The starting design is a helical minibinder of 86 residues set against TrbH, a conjugal transfer protein from Herbaspirillum.

Target: MNRIFLMLLLSLATLTSACTTRQYGNFLAPAPFDQGKLAEDVVRQLIVLYAPAHTRIDMQQATPDPFGQALVKALRADGYAVSEYAPPDTATARKPSSTDALPLRYVLDRAGDMGGNLYHVSLQIGNQTVARPYLVQDGVISPAGYWVRKE

Starting design: SEEEREFLERQWRRLERLYDTFQAIGPGGELSEIVLELMIRFRRKLERLLRRAKSEEVKEELRRLIEALDEMLEEYYRLKRERRAA

The two are predicted to dock like this:
Amino acid sequence: MNRIFLMLLLSLATLTSACTTRQYGNFLAPAPFDQGKLAEDVVRQLIVLYAPAHTRIDMQQATPDPFGQALVKALRADGYAVSEYAPPDTATARKPSSTDALPLRYVLDRAGDMGGNLYHVSLQIGNQTVARPYLVQDGVISPAGYWVRKE
Amino acid sequence: SEEEREFLERQWRRLERLYDTFQAIGPGGELSEIVLELMIRFRRKLERLLRRAKSEEVKEELRRLIEALDEMLEEYYRLKRERRAA
């Protein structure tokens, strides 16, 4: 068990020297399932962890994709204050994010090669990452396992 | 090269997703055999890529990917045996 984790850490260290972008975002071609339902499950987990009235979310990636759009909409609908991503080179901005804001990134991807019906969501929330697999049957997506914490 | 680096990053990302899924479903869930099938199919793909790779850097990294995946497979079978013994 620890050897697999160690190998993943070693591979990340190697890629850090060469990789410019830790790969967050939606890695799916258009998916045949309701991404709003997926976003609702993600927000349900966030509500358990962070009360909406006391939490401002600072999105750490652009959300032009259907899941990202649904996620931001669901977060706001449940009362979170959400700051959408502004790229640094285009922002005159800044209103720097509050240090109390909760940074949020996500991955939406397949859990394996093409042809499978298992999907993967991971969320980087603050300093931790959590992940959950999902199963799609007849166009309906549902959780396929527990949220697990990654280091 | 940059193309080779991006290709290898994609393979490690797929392994990471698969590892997370394996951890979340566990060895005794009804979906554990789907995860096993995904691990086996990914291993076959990595073996094919290894045979076709021309760069020694890519070959070495593919061997590391296969080794990590083999450790996942060993863990799957170990946990499966432990559940049967319980």

Its first two helices lie across the target's strands and loops. Binder Arg17, Asp20 and Lys45 pair with target Asp109, Lys150 and Asp113, while binder Ile25, Leu31 and Ile34 cover a hydrophobic patch formed by Leu118, Pro133 and Leu135. All structures and outcomes here are computed predictions, with no binding measured. Each mutant is compared with the parent, the best design so far.

The first mutation is Ala24 to Gly, removing a methyl that rests on target Pro133. The mutant is a better predicted binder and becomes the parent. Gly24 makes a backbone hydrogen bond with target Tyr146, and binder Gln23 reaches target Val148, perhaps because the helix can settle closer.

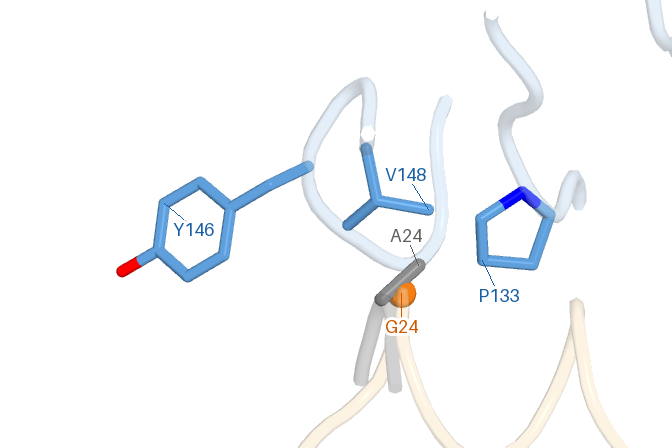
Ala24 to Gly near target Pro133, Tyr146 and Val148, with old side chains gray, new ones orange and target residues blue. In every panel, a dashed line is a polar contact in that particular model; the text goes by what most predictions agree on, which may be fewer bonds.

Next, Arg13, which touches target Phe27, goes to Gln, and Gly24, bonded to target Tyr146, returns to Ala. The pair is inferior by the score. Gln13 only grazes the target, while Ala24 regains Pro133 and keeps the backbone bond, so that bond alone cannot explain glycine's advantage.

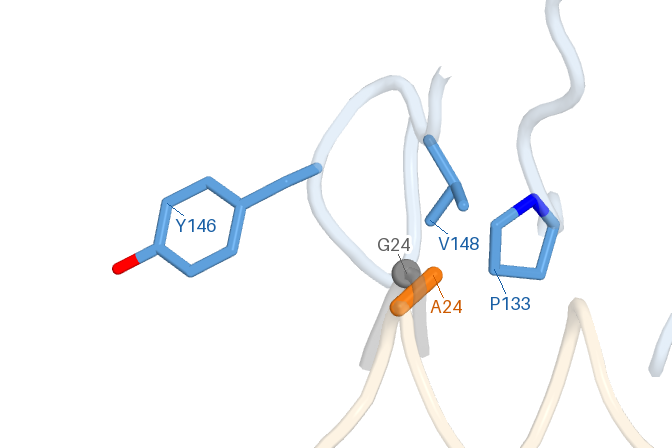
Gly24 to Ala beside target Pro133, Tyr146 and Val148.

Asp20 to Asn neutralizes the partner of target Lys150, and Gly24 to Met adds bulk opposite target Tyr146. This mutant is expected to be a weaker binder. Met24 finds new packing around target Pro133, but both the salt bridge and the backbone bond disappear, and either loss could be responsible.

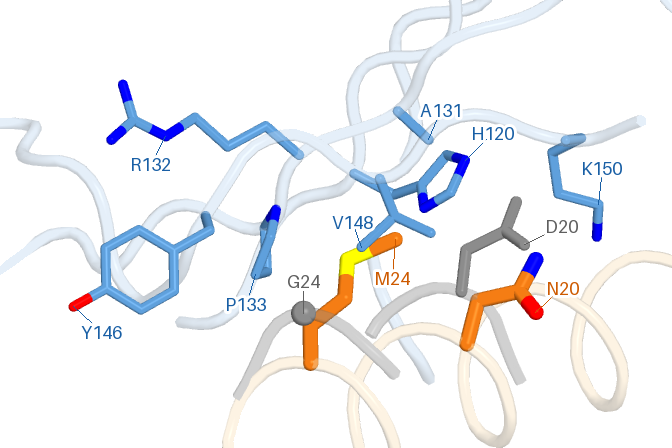
Asp20 to Asn and Gly24 to Met among target His120, Pro133, Tyr146 and Lys150.

Glu9, which brushes target Thr16, becomes Gln. Predicted binding is essentially unchanged, and the parent stays. The amide hydrogen bonds to target Thr20, apparently too peripheral a contact to matter.

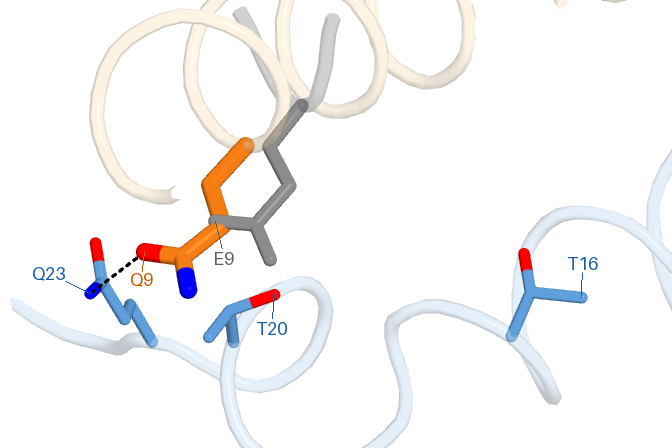
Glu9 to Gln near target Thr16, Thr20 and Gln23.

In the second helix, Leu38 to Glu is combined with Arg41 to Tyr. The leucine just touches target Gly112, and the arginine lies on target Met114. The result is a far better predicted binder, and both mutations are kept. Glu38 hydrogen bonds to the backbone of target Asp113 and Met114, and Tyr41 lies against those same residues. A carboxylate suits a loop's exposed amides, which leucine cannot satisfy. The pose also shifts, bringing binder Trp12 onto Leu8 and Leu15 of the target's N-terminal helix, so the gain may have several sources.

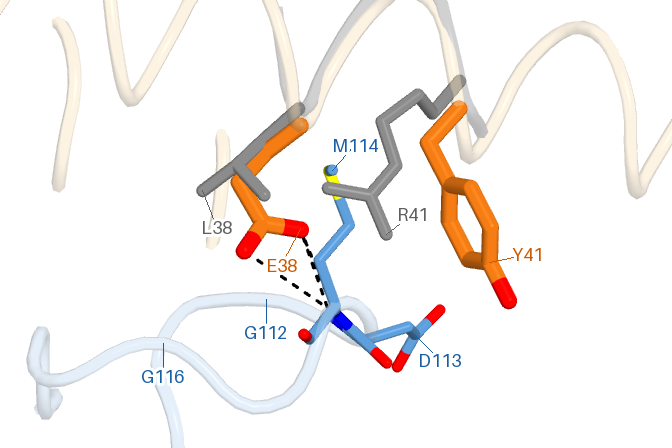
Leu38 to Glu and Arg41 to Tyr at target Gly112, Asp113 and Met114.

In the third helix, Glu61 and Glu75 both go to Trp. The former skims target Ser11 and Leu15, and the latter contacts target Ile4. Together they give a poorer predicted binder. Trp61 finds no stable partner, Trp75 meets target Met1, and binder Trp12 and Arg13 lose target Leu12. The large rings may disturb how the target's helix sits.

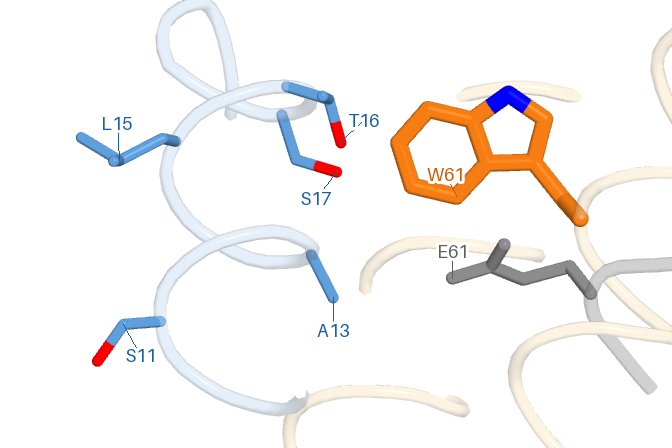
Glu61 to Trp near target Ser11, Leu15 and Thr16.

Arg13, now lying against target Leu12, is changed to Val. By the score the mutant is level with the parent, which is retained. Valine hardly reaches the target and binder Trp12 loses some packing, but binder Arg17 gains a salt bridge to target Asp113, possibly compensating.

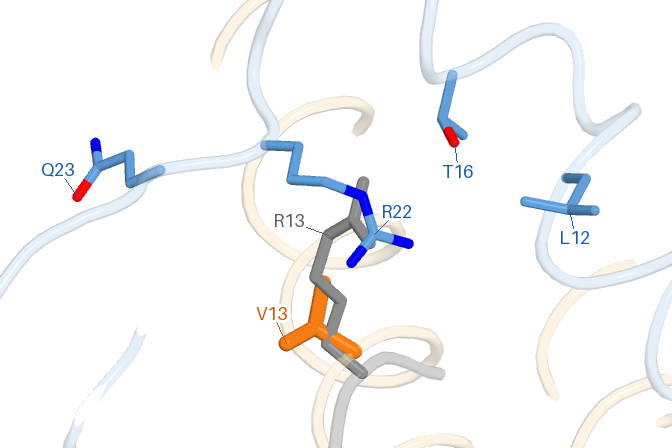
Arg13 to Val near target Leu12, Arg22 and Gln23.

Ile25 to Thr alters a residue covering target Leu118, Pro133 and Ala144, while Lys45 to Tyr replaces a partner of target Asp113. A much weaker binder is expected. Thr25 retains only Pro133, Tyr45 has no lasting contact, and the pose moves. A smaller, polar residue probably serves the hydrophobic patch badly, though the lost salt bridge may matter as much.

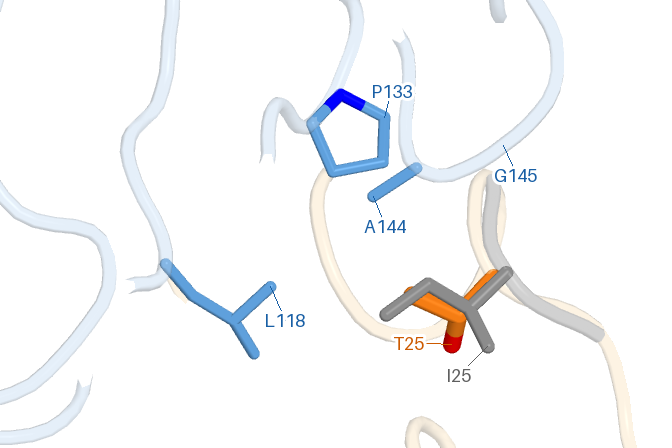
Ile25 to Thr beside target Leu118, Pro133 and Ala144.

Phe42, at the fringe of target Asp113, goes to Tyr, along with Glu71 to Asp. The glutamate pairs with target Arg3 and leans on Ile4. This combination is inferior by the score. Tyr42 remains marginal, while Asp71 loses both partners. Its shorter reach is a plausible cause, although the two mutations are not separated.

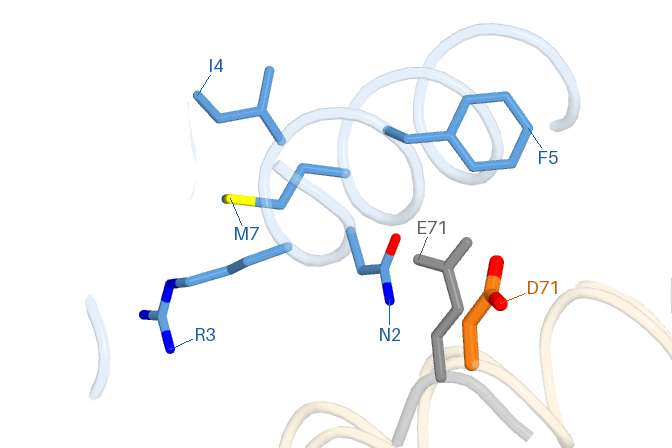
Glu71 to Asp near target Asn2, Arg3 and Ile4.

Binder Leu15, resting on target Leu8, is trimmed to Ala, and Ser32, with no consistent target contact, becomes Gly. The mutant is expected to be a stronger binder and takes over as parent. Ala15 scarcely touches Leu8 and Gly32 stays out of contact, but binder Arg5 reaches target Leu15 and binder Arg13 hydrogen bonds to target Gln23. The benefit seems indirect, and the contacts do not show which mutation supplies it.

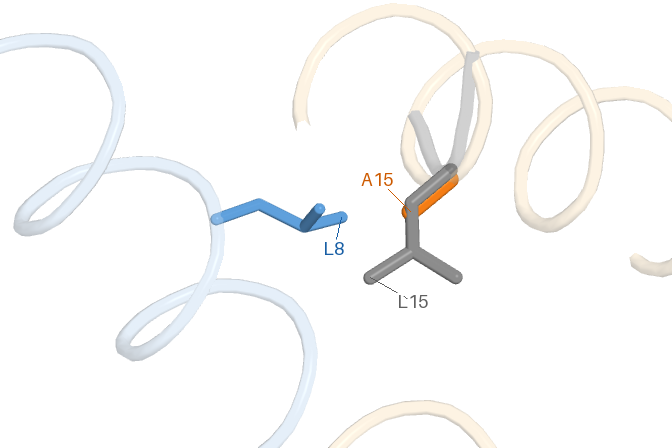
Binder Leu15 to Ala opposite target Leu8.

Arg17 to Glu reverses the charge of a residue that pairs with target Asp109, lies on His120 and hydrogen bonds to the Arg110 backbone. It makes a far poorer predicted binder. Glu17 holds none of these contacts, the pose changes, and binder Trp12 loses two target leucines. Repulsion from Asp109 likely compounds the loss of the arginine's bonds.

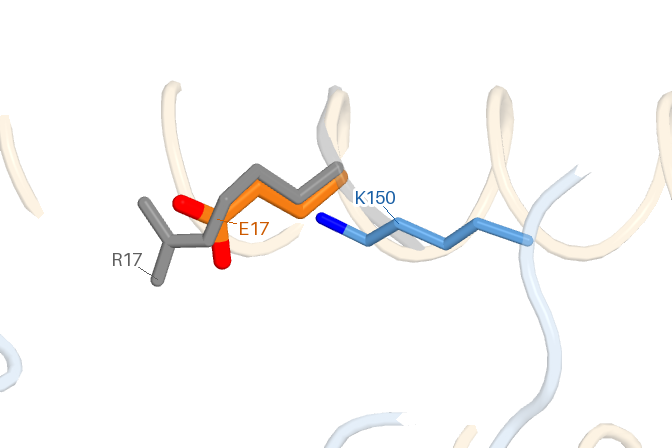
Arg17 to Glu with target Lys150, the old binder laid onto the new pose.

Glu38, hydrogen bonded to the backbone of target Asp113 and Met114, becomes His. By the score this is greatly inferior. Histidine still contacts target Gly112 and Met114 but makes neither bond, and binder Trp12 again loses packing. Filling the space appears insufficient, which supports a real role for the carboxylate in the earlier gain.

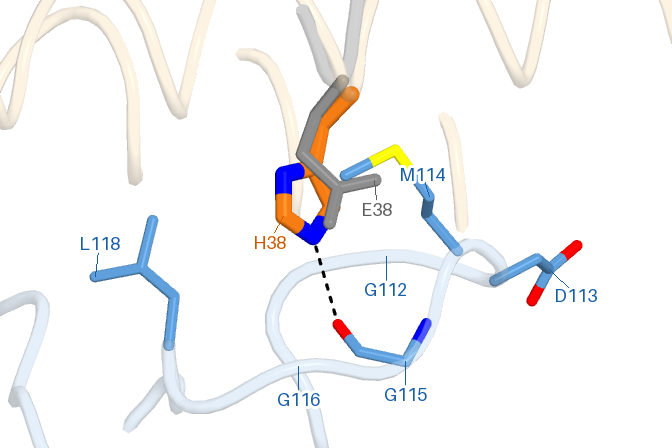
Glu38 to His against target Gly112, Asp113 and Met114.

Arg14, salt bridged to target Asp113, is replaced by Met. The mutant is a comparable predicted binder and is not adopted. Met14 lies along target Gly112 and Asp113, suggesting that packing can stand in for this charge pair.

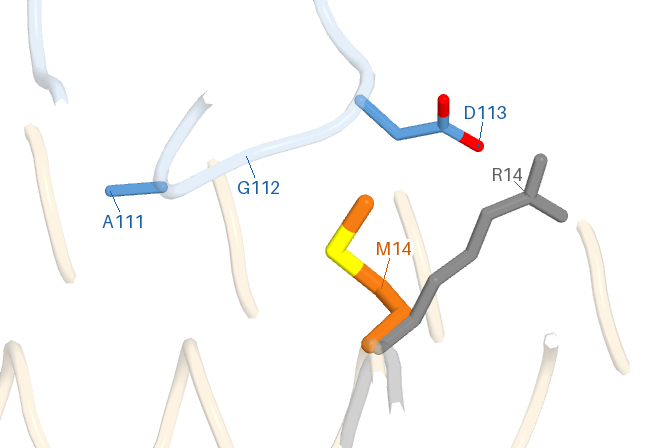
Arg14 to Met beside target Ala111, Gly112 and Asp113.

Arg14 to Met is then joined by Arg13 to Gln, removing the partner of target Asp113 and an arginine touching target Leu12 and Gln23. Predicted binding holds steady, so the parent stands. Met14 sits as before, Gln13 makes only glancing contact, and binder Glu16 picks up target Arg22. This tolerance hints that Ala24 caused the earlier setback involving Gln13, though the parent was different then.

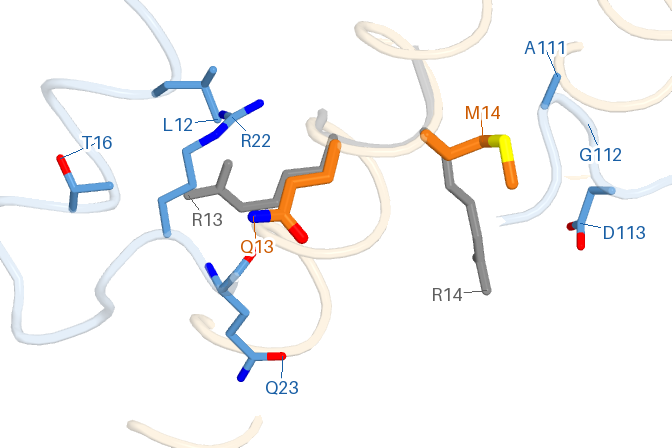
Arg13 to Gln and Arg14 to Met near target Leu12, Gln23, Gly112 and Asp113.

Glu6, which has no regular target contact, goes to Phe, and Ile34, on target Leu118, goes to Arg. The score does not distinguish this mutant from the parent, and neither mutation is kept. Phe6 merely brushes target Cys19. Arg34 hydrogen bonds to target Asn117 and still covers Leu118, presumably with its aliphatic stem.

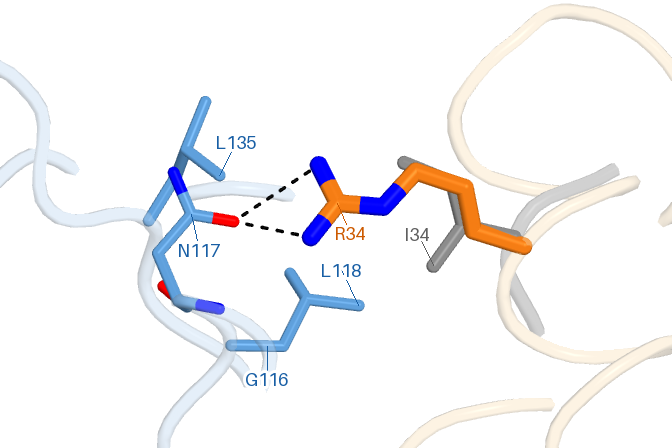
Ile34 to Arg near target Asn117, Leu118 and Leu135.

Binder Gln23, lying against target Val148, is changed to Lys. It is expected to bind about as well as the parent, which remains in place. Lysine keeps the same contact, so the methylene groups probably matter more than the tip.

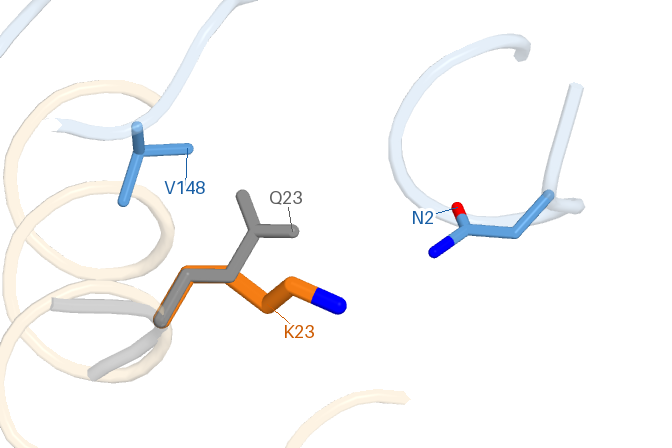
Binder Gln23 to Lys near target Asn2 and Val148.

The best design overall carries Leu15 to Ala, Ala24 to Gly, Ser32 to Gly, Leu38 to Glu and Arg41 to Tyr. It is a far better predicted binder than the start, with a confidently modelled interface.

Final design: SEEEREFLERQWRRAERLYDTFQGIGPGGELGEIVLEEMIYFRRKLERLLRRAKSEEVKEELRRLIEALDEMLEEYYRLKRERRAA

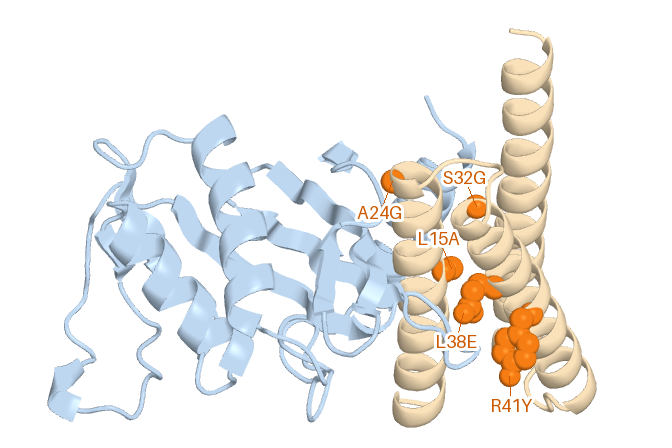
The final complex, with the target pale blue, the binder pale orange and side chains that differ from the start as orange spheres.

For this target, the predictions most clearly favor three binder residues: Arg17 facing target Asp109, Glu38 accepting hydrogen bonds from the backbone of target Asp113 and Met114, and Gly24 close to target Tyr146. Charge reversal at 17, histidine at 38 and added bulk at 24 are best avoided.

With less certainty, because they changed only in pairs, the predictions favor Asp20 for target Lys150, hydrophobic Ile25 over target Leu118 and Pro133, Tyr41 against target Met114, Lys45 near target Asp113, and full-length Glu71 for target Arg3. The target's hydrophobic N-terminal helix is met by binder Trp12 and Tyr19, neither of them varied, and adding tryptophans at both 61 and 75 is disfavored. Binder positions 9, 13, 14, 23 and 34 tolerate the substitutions tried, and extra contacts there do not by themselves improve predicted binding.